# Designing a minibinder for nematode U2 snRNP protein A'

The binding site on the probable U2 small nuclear ribonucleoprotein A' from Nematoda mixes oily helical surface with arginine and lysine side chains. A binder has to cover nonpolar groups while accommodating the charges beside them. The binding effects described here came from predicted structures, and neither the effects nor the structures were measured.

Target sequence: MVRLTSELIDDSKQYINAVNDRELNLRGCKIPAIENLGGTRNQFDTIDFTDNDIRKLDNLPTLSRLRSLLFHNNRIQQIQPTIGNALPGLTMLILTNNNICELGDLEPLASLPKLEYLSLIGNPVVHKPQYRLFVIFKMPQVRVLDFKRVRLAVRMFFYSLHRLVFSTHSIQGG

Starting binder, 77 residues: MRFIEELEKVPPGDFDEELFEEAYEEAEEMSGKKKLKALLKLAEIYLENEPDLDEEDKEFIEFFIKFVKKQMEELDN

Predicted starting complex, target first:
Amino acid sequence: MVRLTSELIDDSKQYINAVNDRELNLRGCKIPAIENLGGTRNQFDTIDFTDNDIRKLDNLPTLSRLRSLLFHNNRIQQIQPTIGNALPGLTMLILTNNNICELGDLEPLASLPKLEYLSLIGNPVVHKPQYRLFVIFKMPQVRVLDFKRVRLAVRMFFYSLHRLVFSTHSIQGG
Amino acid sequence: MRFIEELEKVPPGDFDEELFEEAYEEAEEMSGKKKLKALLKLAEIYLENEPDLDEEDKEFIEFFIKFVKKQMEELDN
């Protein structure tokens, strides 16, 4: 197990990737928990945590520049409730092959106001009844779920549904 | 209801996405039961005219239709 320290961050590969993002590569570092991400000094568009042992998506400082987080092949099962405050600009979150089990465990992701791309492929939660409908309803900002585009007309009806459900006085109040 | 009425004239299989978007915007500007009726009609037209709609999207559109019908019923009470 390797602690995520400022020294590990400084010693890891940092580069401009193929889509012109500044990327921090923390792949395969045997990291068990997120900590000390203030050591990135909010200078990255993408952080790649692929192939680690992270169990919780938590303990995040404010990373307002961050657009993409890659968590392929971790052990994430819990997500901090205030993740949207920490990651206000996040557009891509890849949680492929993690351990999120219940639909309710996804609720914090709704706070990510700019989230467009979400993958939960390989998590137990994808097998829950009504999984896709739950995610699209709770996260109407998501455009691509599990690498499959949410059709424009479907997003329009989800938007209408969202407005009808969250109306303070129902649609009678017109 | 100009765009919604024009959308109803489109033959099955000739789905006009731009006209659908116009009709949707028209429906969203309405209020009360009139808006619910418009949204219901649009959802039914979409379900009928998208032959390649996958099962998950069909399930949602069917759920949306049931939800809107329930809301309209509550307004009648």
């Amino acid at each position: 197990m390797v602690r995520l320290t400022s020294e590990l961050i400084d010693d890891s590969k940092q580069y401009i990737n193929a889509v012109n993002d500044r990327e921090l590569n923390l792949r395969g570092c045997k990291i068990p928990a997120i900590e000390n991400l203030g050591g990135t000094r909010n200078q990255f568009d993408t952080i790649d945590f692929t192939d680690n042992d992270i169990r919780k998506l938590d303990n995040l400082p404010t990373l307002s520049r961050l657009r993409s987080l890659l968590f392929h092949n971790n052990r994430i099962q819990q997500i901090q409730p205030t993740i949207g405050n920490a990651l206000p600009g996040l557009t891509m979150l890849i949680l492929t092959n993690n351990n999120i089990c219940e639909l309710g465990d996804l609720e914090p992701l709704a706070s990510l106001p700019k989230l467009e791309y979400l993958s939960l492929i390989g998590n137990p939660v994808v097998h829950k009844p009504q999984y896709r409908l739950f995610v699209i309803f709770k996260m109407p900002q998501v455009r691509v779920l599990d690498f499959k585009r949410v059709r424009l007309a479907v997003r329009m009806f989800f938007y209408s549904l969202h407005r009808l459900v969250f109306s303070t006085h129902s649609i009678q109040g017109g | 209801m100009r765009f919604i009425e024009e959308l109803e004239k489109v033959p099955p299989g000739d789905f006009d996405e731009e006209l659908f978007e116009e009709a949707y915007e028209e429906a969203e500007e309405m209020s009360g039961k009139k808006k619910l009726k418009a949204l219901l009609k649009l959802a039914e037209i979409y379900l009928e005219n998208e032959p390649d709609l996958d099962e998950e999207d069909k399930e949602f559109i069917e759920f949306f239709i049931k939800f809107v019908k329930k809301q309209m019923e509550e307004l009648d009470n």

Each mutant was compared with the reference, the best design up to that point. Substitutions always refer to the binder.

## Helix 4 and its neighbors

The mutant carrying D57→N and E59→D had weaker predicted binding. In helix 4, D57 had formed a salt bridge with target R151 and touched V154, whereas neutral N57 kept only V154. Position 59 had no steady contact either way, so the lost charge pair was the likelier cause, though it was not tested alone.

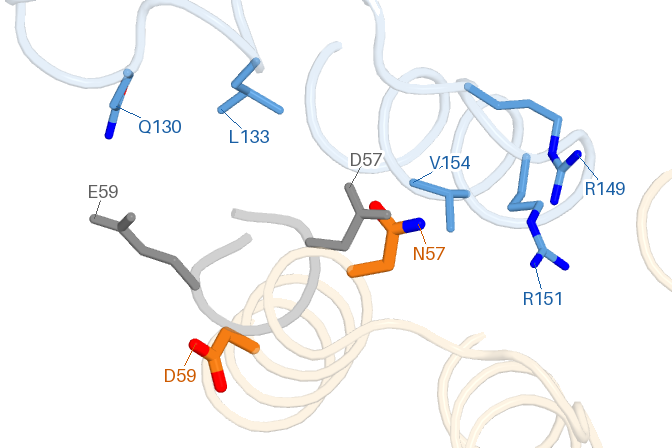
D57→N and E59→D near target R151 and V154, with old side chains gray, new ones orange and target residues blue. Here and below, any dashes link polar atoms that lie close in one sampled model; the text follows the consensus of the predictions, so the two can differ.

With D54→E, the modelled interaction got stronger, and this mutant became the reference. The loop residue traded a salt bridge to target K148 for packing against the same lysine. The extra methylene may have suited that contact, but the contacts did not clearly explain the gain.

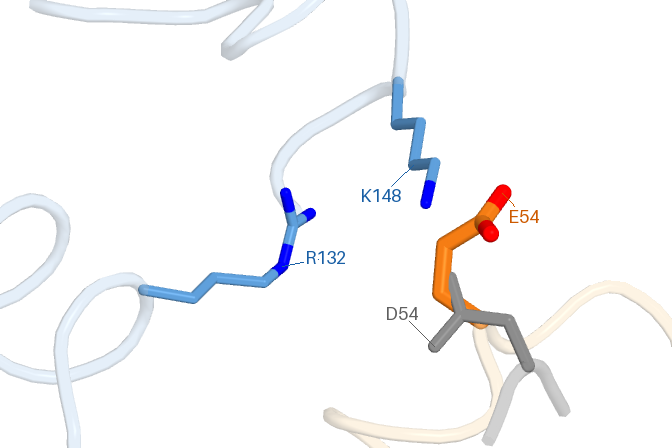
D54→E beside target R132 and K148.

Y46→F with D57→E strengthened predicted binding, and both were carried forward. In helix 3, Y46 had touched target A153 and F157, and F46 added R151 and V154. D57, by now paired with target R132, also touched V154; the longer E57 kept both interactions and lay against R132 and I136. Dropping a hydroxyl and lengthening an acid could each have improved the fit, so neither could be credited alone.

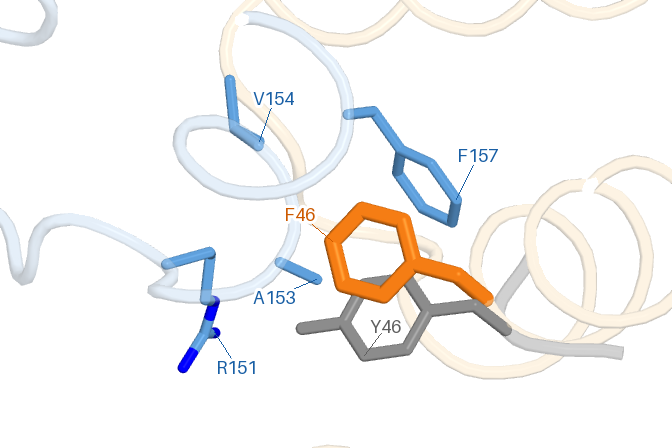
Y46→F among target R151, A153, V154 and F157.

Predicted binding was much weaker for L53→A with F64→M. Loop residue L53 had only grazed target R151 and V154, and A53 still brushed R151. In helix 4, F64 had covered target F157, S160 and L161, but M64 reached only F157. Losing the broad ring probably mattered more, although the two effects were not separated.

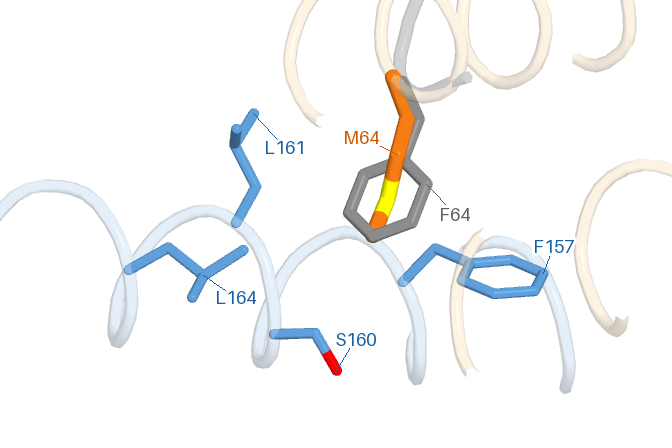
F64→M near target F157, S160, L161 and L164.

L53→F alone weakened the modelled interaction. The phenylalanine gave up leucine's light touch on target R151 and V154 and found no steady partner, while binder D52 gained a backbone hydrogen bond to R151. Leucine may have helped shape the loop, since its contacts explained little.

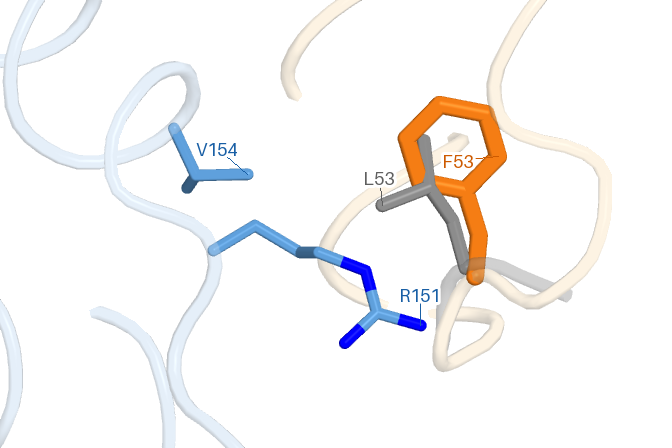
L53→F near target R151 and V154.

## The aromatic face and its polar rim

F20→A made predicted binding much weaker. From helix 2, F20 had rested on target A153, M156 and F157, whereas alanine only skimmed L152 and M156. Binder F46 shifted from R151 and V154 toward L152 and M156, suggesting that the missing ring had both covered the target and held its neighbor in place.

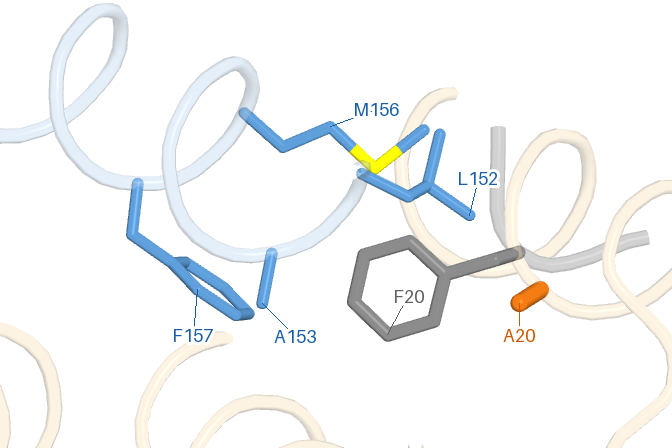
F20→A beside target L152, A153, M156 and F157.

The modelled interaction got far weaker with L42→W. This helix 3 residue kept leucine's contact with target F157 and added M156. However, binder Y24 lost its hydrogen bond to S160, and F46 lost R151 and V154. The bulky indole apparently crowded an already well-filled region.

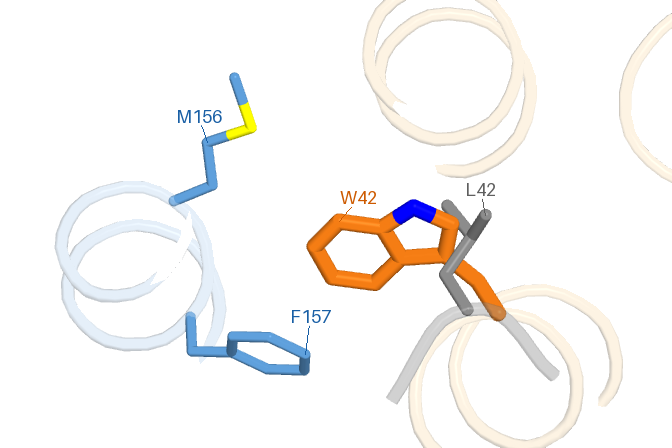
L42→W beside target M156 and F157.

E28→D with E56→Q left predicted binding about the same, so the reference stood. In helix 2, the shorter D28 lost glutamate's hydrogen bond to target S160 and salt bridge to R163. In helix 4, E56 had hydrogen-bonded to the backbone of target Q130 and R132, and Q56 did likewise with Y131 and R132. Unless opposing effects cancelled, neither the contacts at 28 nor the charge at 56 was essential.

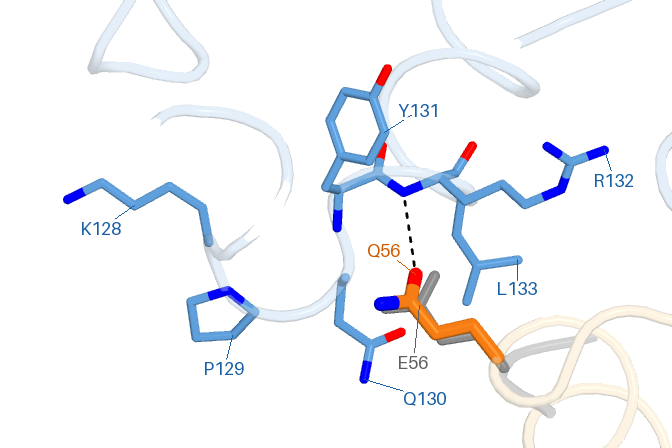
E56→Q along target Q130, Y131, R132 and L133.

For F60→V, predicted binding was much weaker. The helix 4 ring had spanned target L133, F157, F158 and L161, while valine retained only L133 and F158. A small branched side chain seemed unable to bridge this wide nonpolar patch.

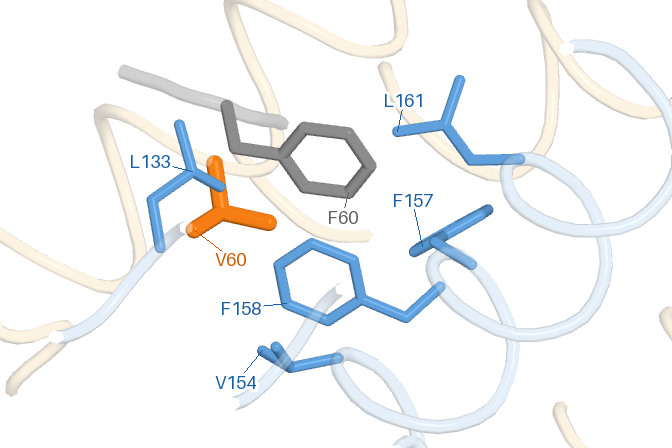
F60→V among target L133, V154, F157, F158 and L161.

Y24→W barely changed the modelled interaction and was not kept. Like tyrosine, tryptophan lay against target M156 and hydrogen-bonded to its backbone and to S160. It exchanged a hydrogen bond with R163 for contact with Y159. Either ring, each bearing a hydrogen-bond donor, appeared to suit this helix 2 position.

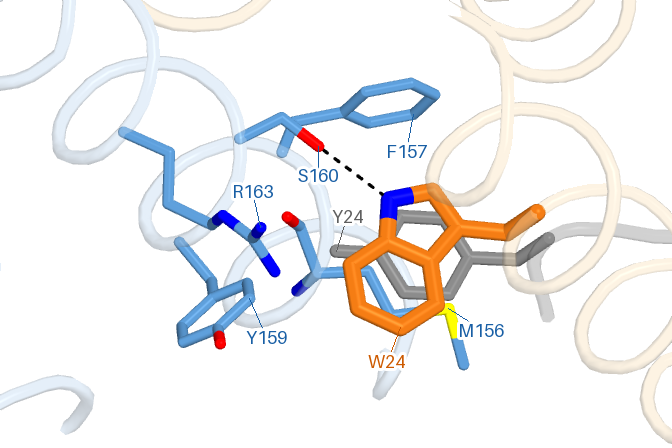
Y24→W near target M156, Y159, S160 and R163.

## Helix 3 and the surrounding contacts

Predicted binding was stronger with L36→F and E50→S, which together formed the new reference. In helix 3, F36 met target L164 just as leucine had, offering a broader nonpolar surface. In the loop, S50 replaced a salt bridge to target R151 with a hydrogen bond, and binder E17 gained a salt bridge to that arginine. Either the larger ring or the rearranged pairing could have supplied the benefit.

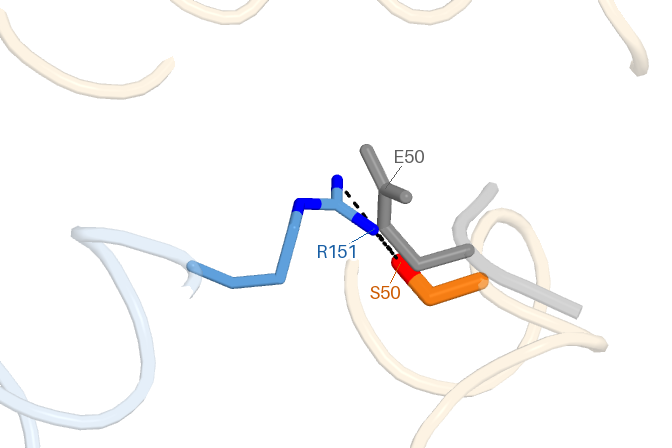
E50→S beside target R151.

E56→N weakened predicted binding. In this reference, E56 had hydrogen-bonded to the target backbone from Q130 through L133, while N56 merely touched L133. Because glutamine had preserved backbone bonding, asparagine's shorter reach was a likelier problem than its lack of charge.

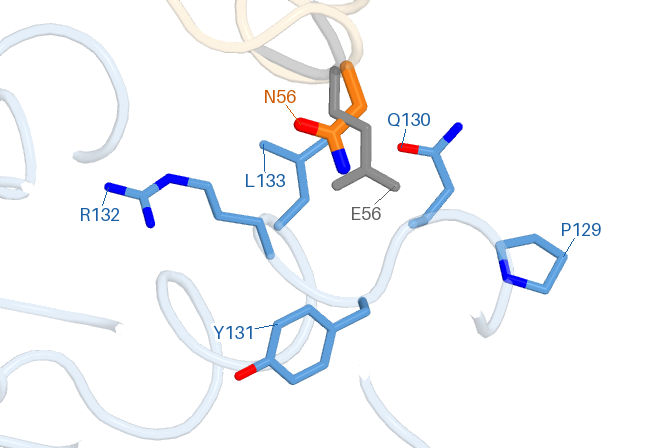
E56→N along target Q130, Y131, R132 and L133.

The modelled interaction got weaker with E21→N and F60→Y. Position 21, in helix 2, touched target M156 before and after. Y60 gained target F137 but, like valine earlier, lost F157. The hydroxyl may have displaced the ring on this oily surface, though E21→N could also have contributed.

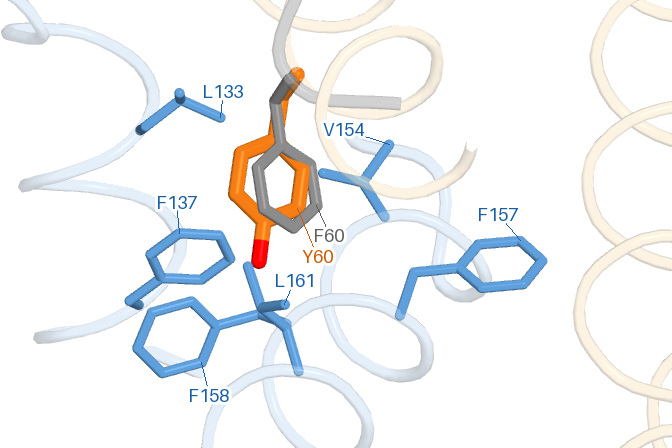
F60→Y among target L133, F137, F157, F158 and L161.

F46→W with E54→R gave far weaker predicted binding. F46 had fitted against target R151, A153, V154 and F157, and E54 by now both touched R132 and formed a salt bridge with K148. The mutant could not be placed reliably on the target, so its contacts were unknown. Crowding by tryptophan and repulsion between arginine and the basic target residues were both plausible.

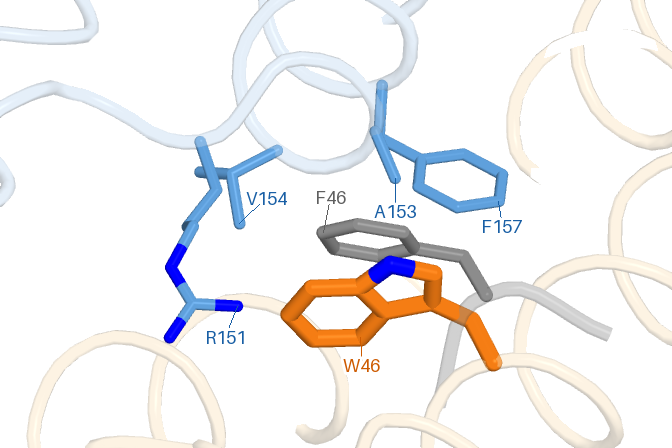
F46→W near target R151, A153, V154 and F157.

Combining E17→F with F46→Y made the modelled interaction much weaker. In helix 2, F17 exchanged salt bridges to target R149 and R151 for contact with L152 and A153. Y46 lost R151 and V154, returning to its starting footprint, and binder S50 lost its hydrogen bond to R151. Both substitutions thus disturbed the contacts around R151, and their shares could not be separated.

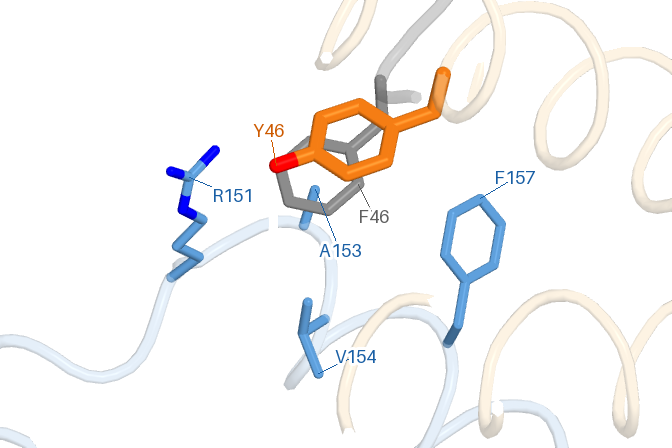
F46→Y near target R151, A153, V154 and F157.

## What the target wants

The best design carried L36→F, Y46→F, E50→S, D54→E and D57→E. Its predicted binding was much stronger than that of the starting binder, and its interface was modelled with confidence.

Final binder: MRFIEELEKVPPGDFDEELFEEAYEEAEEMSGKKKFKALLKLAEIFLENSPDLEEEEKEFIEFFIKFVKKQMEELDN

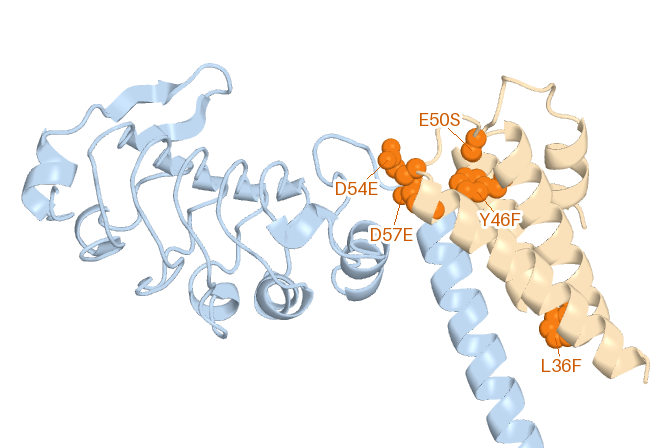
The final complex, with the target pale blue, the binder pale orange and side chains that differ from the start as orange spheres.

The predictions favored a phenylalanine-rich face centered on target F157. Binder F20 and F60 had the clearest support, while the evidence for F46 and F64 came from paired substitutions. F36, F63 and F67 extended that face over target L161, L164 and V165. Leucine suited positions 42 and 53, and position 24 accepted tyrosine or tryptophan.

At the rim, the favored design set glutamates at 17, 54 and 57 against target R149, R151, K148 and R132, with S50 hydrogen-bonded to R151. Position 56 appeared to need the reach of glutamate or glutamine. The predictions argued against shrinking the central rings, adding bulk at 42 or shortening 56 and, less certainly, against tyrosine at 46 or 60, tryptophan at 46, and removing the acids at 17, 54 or 57.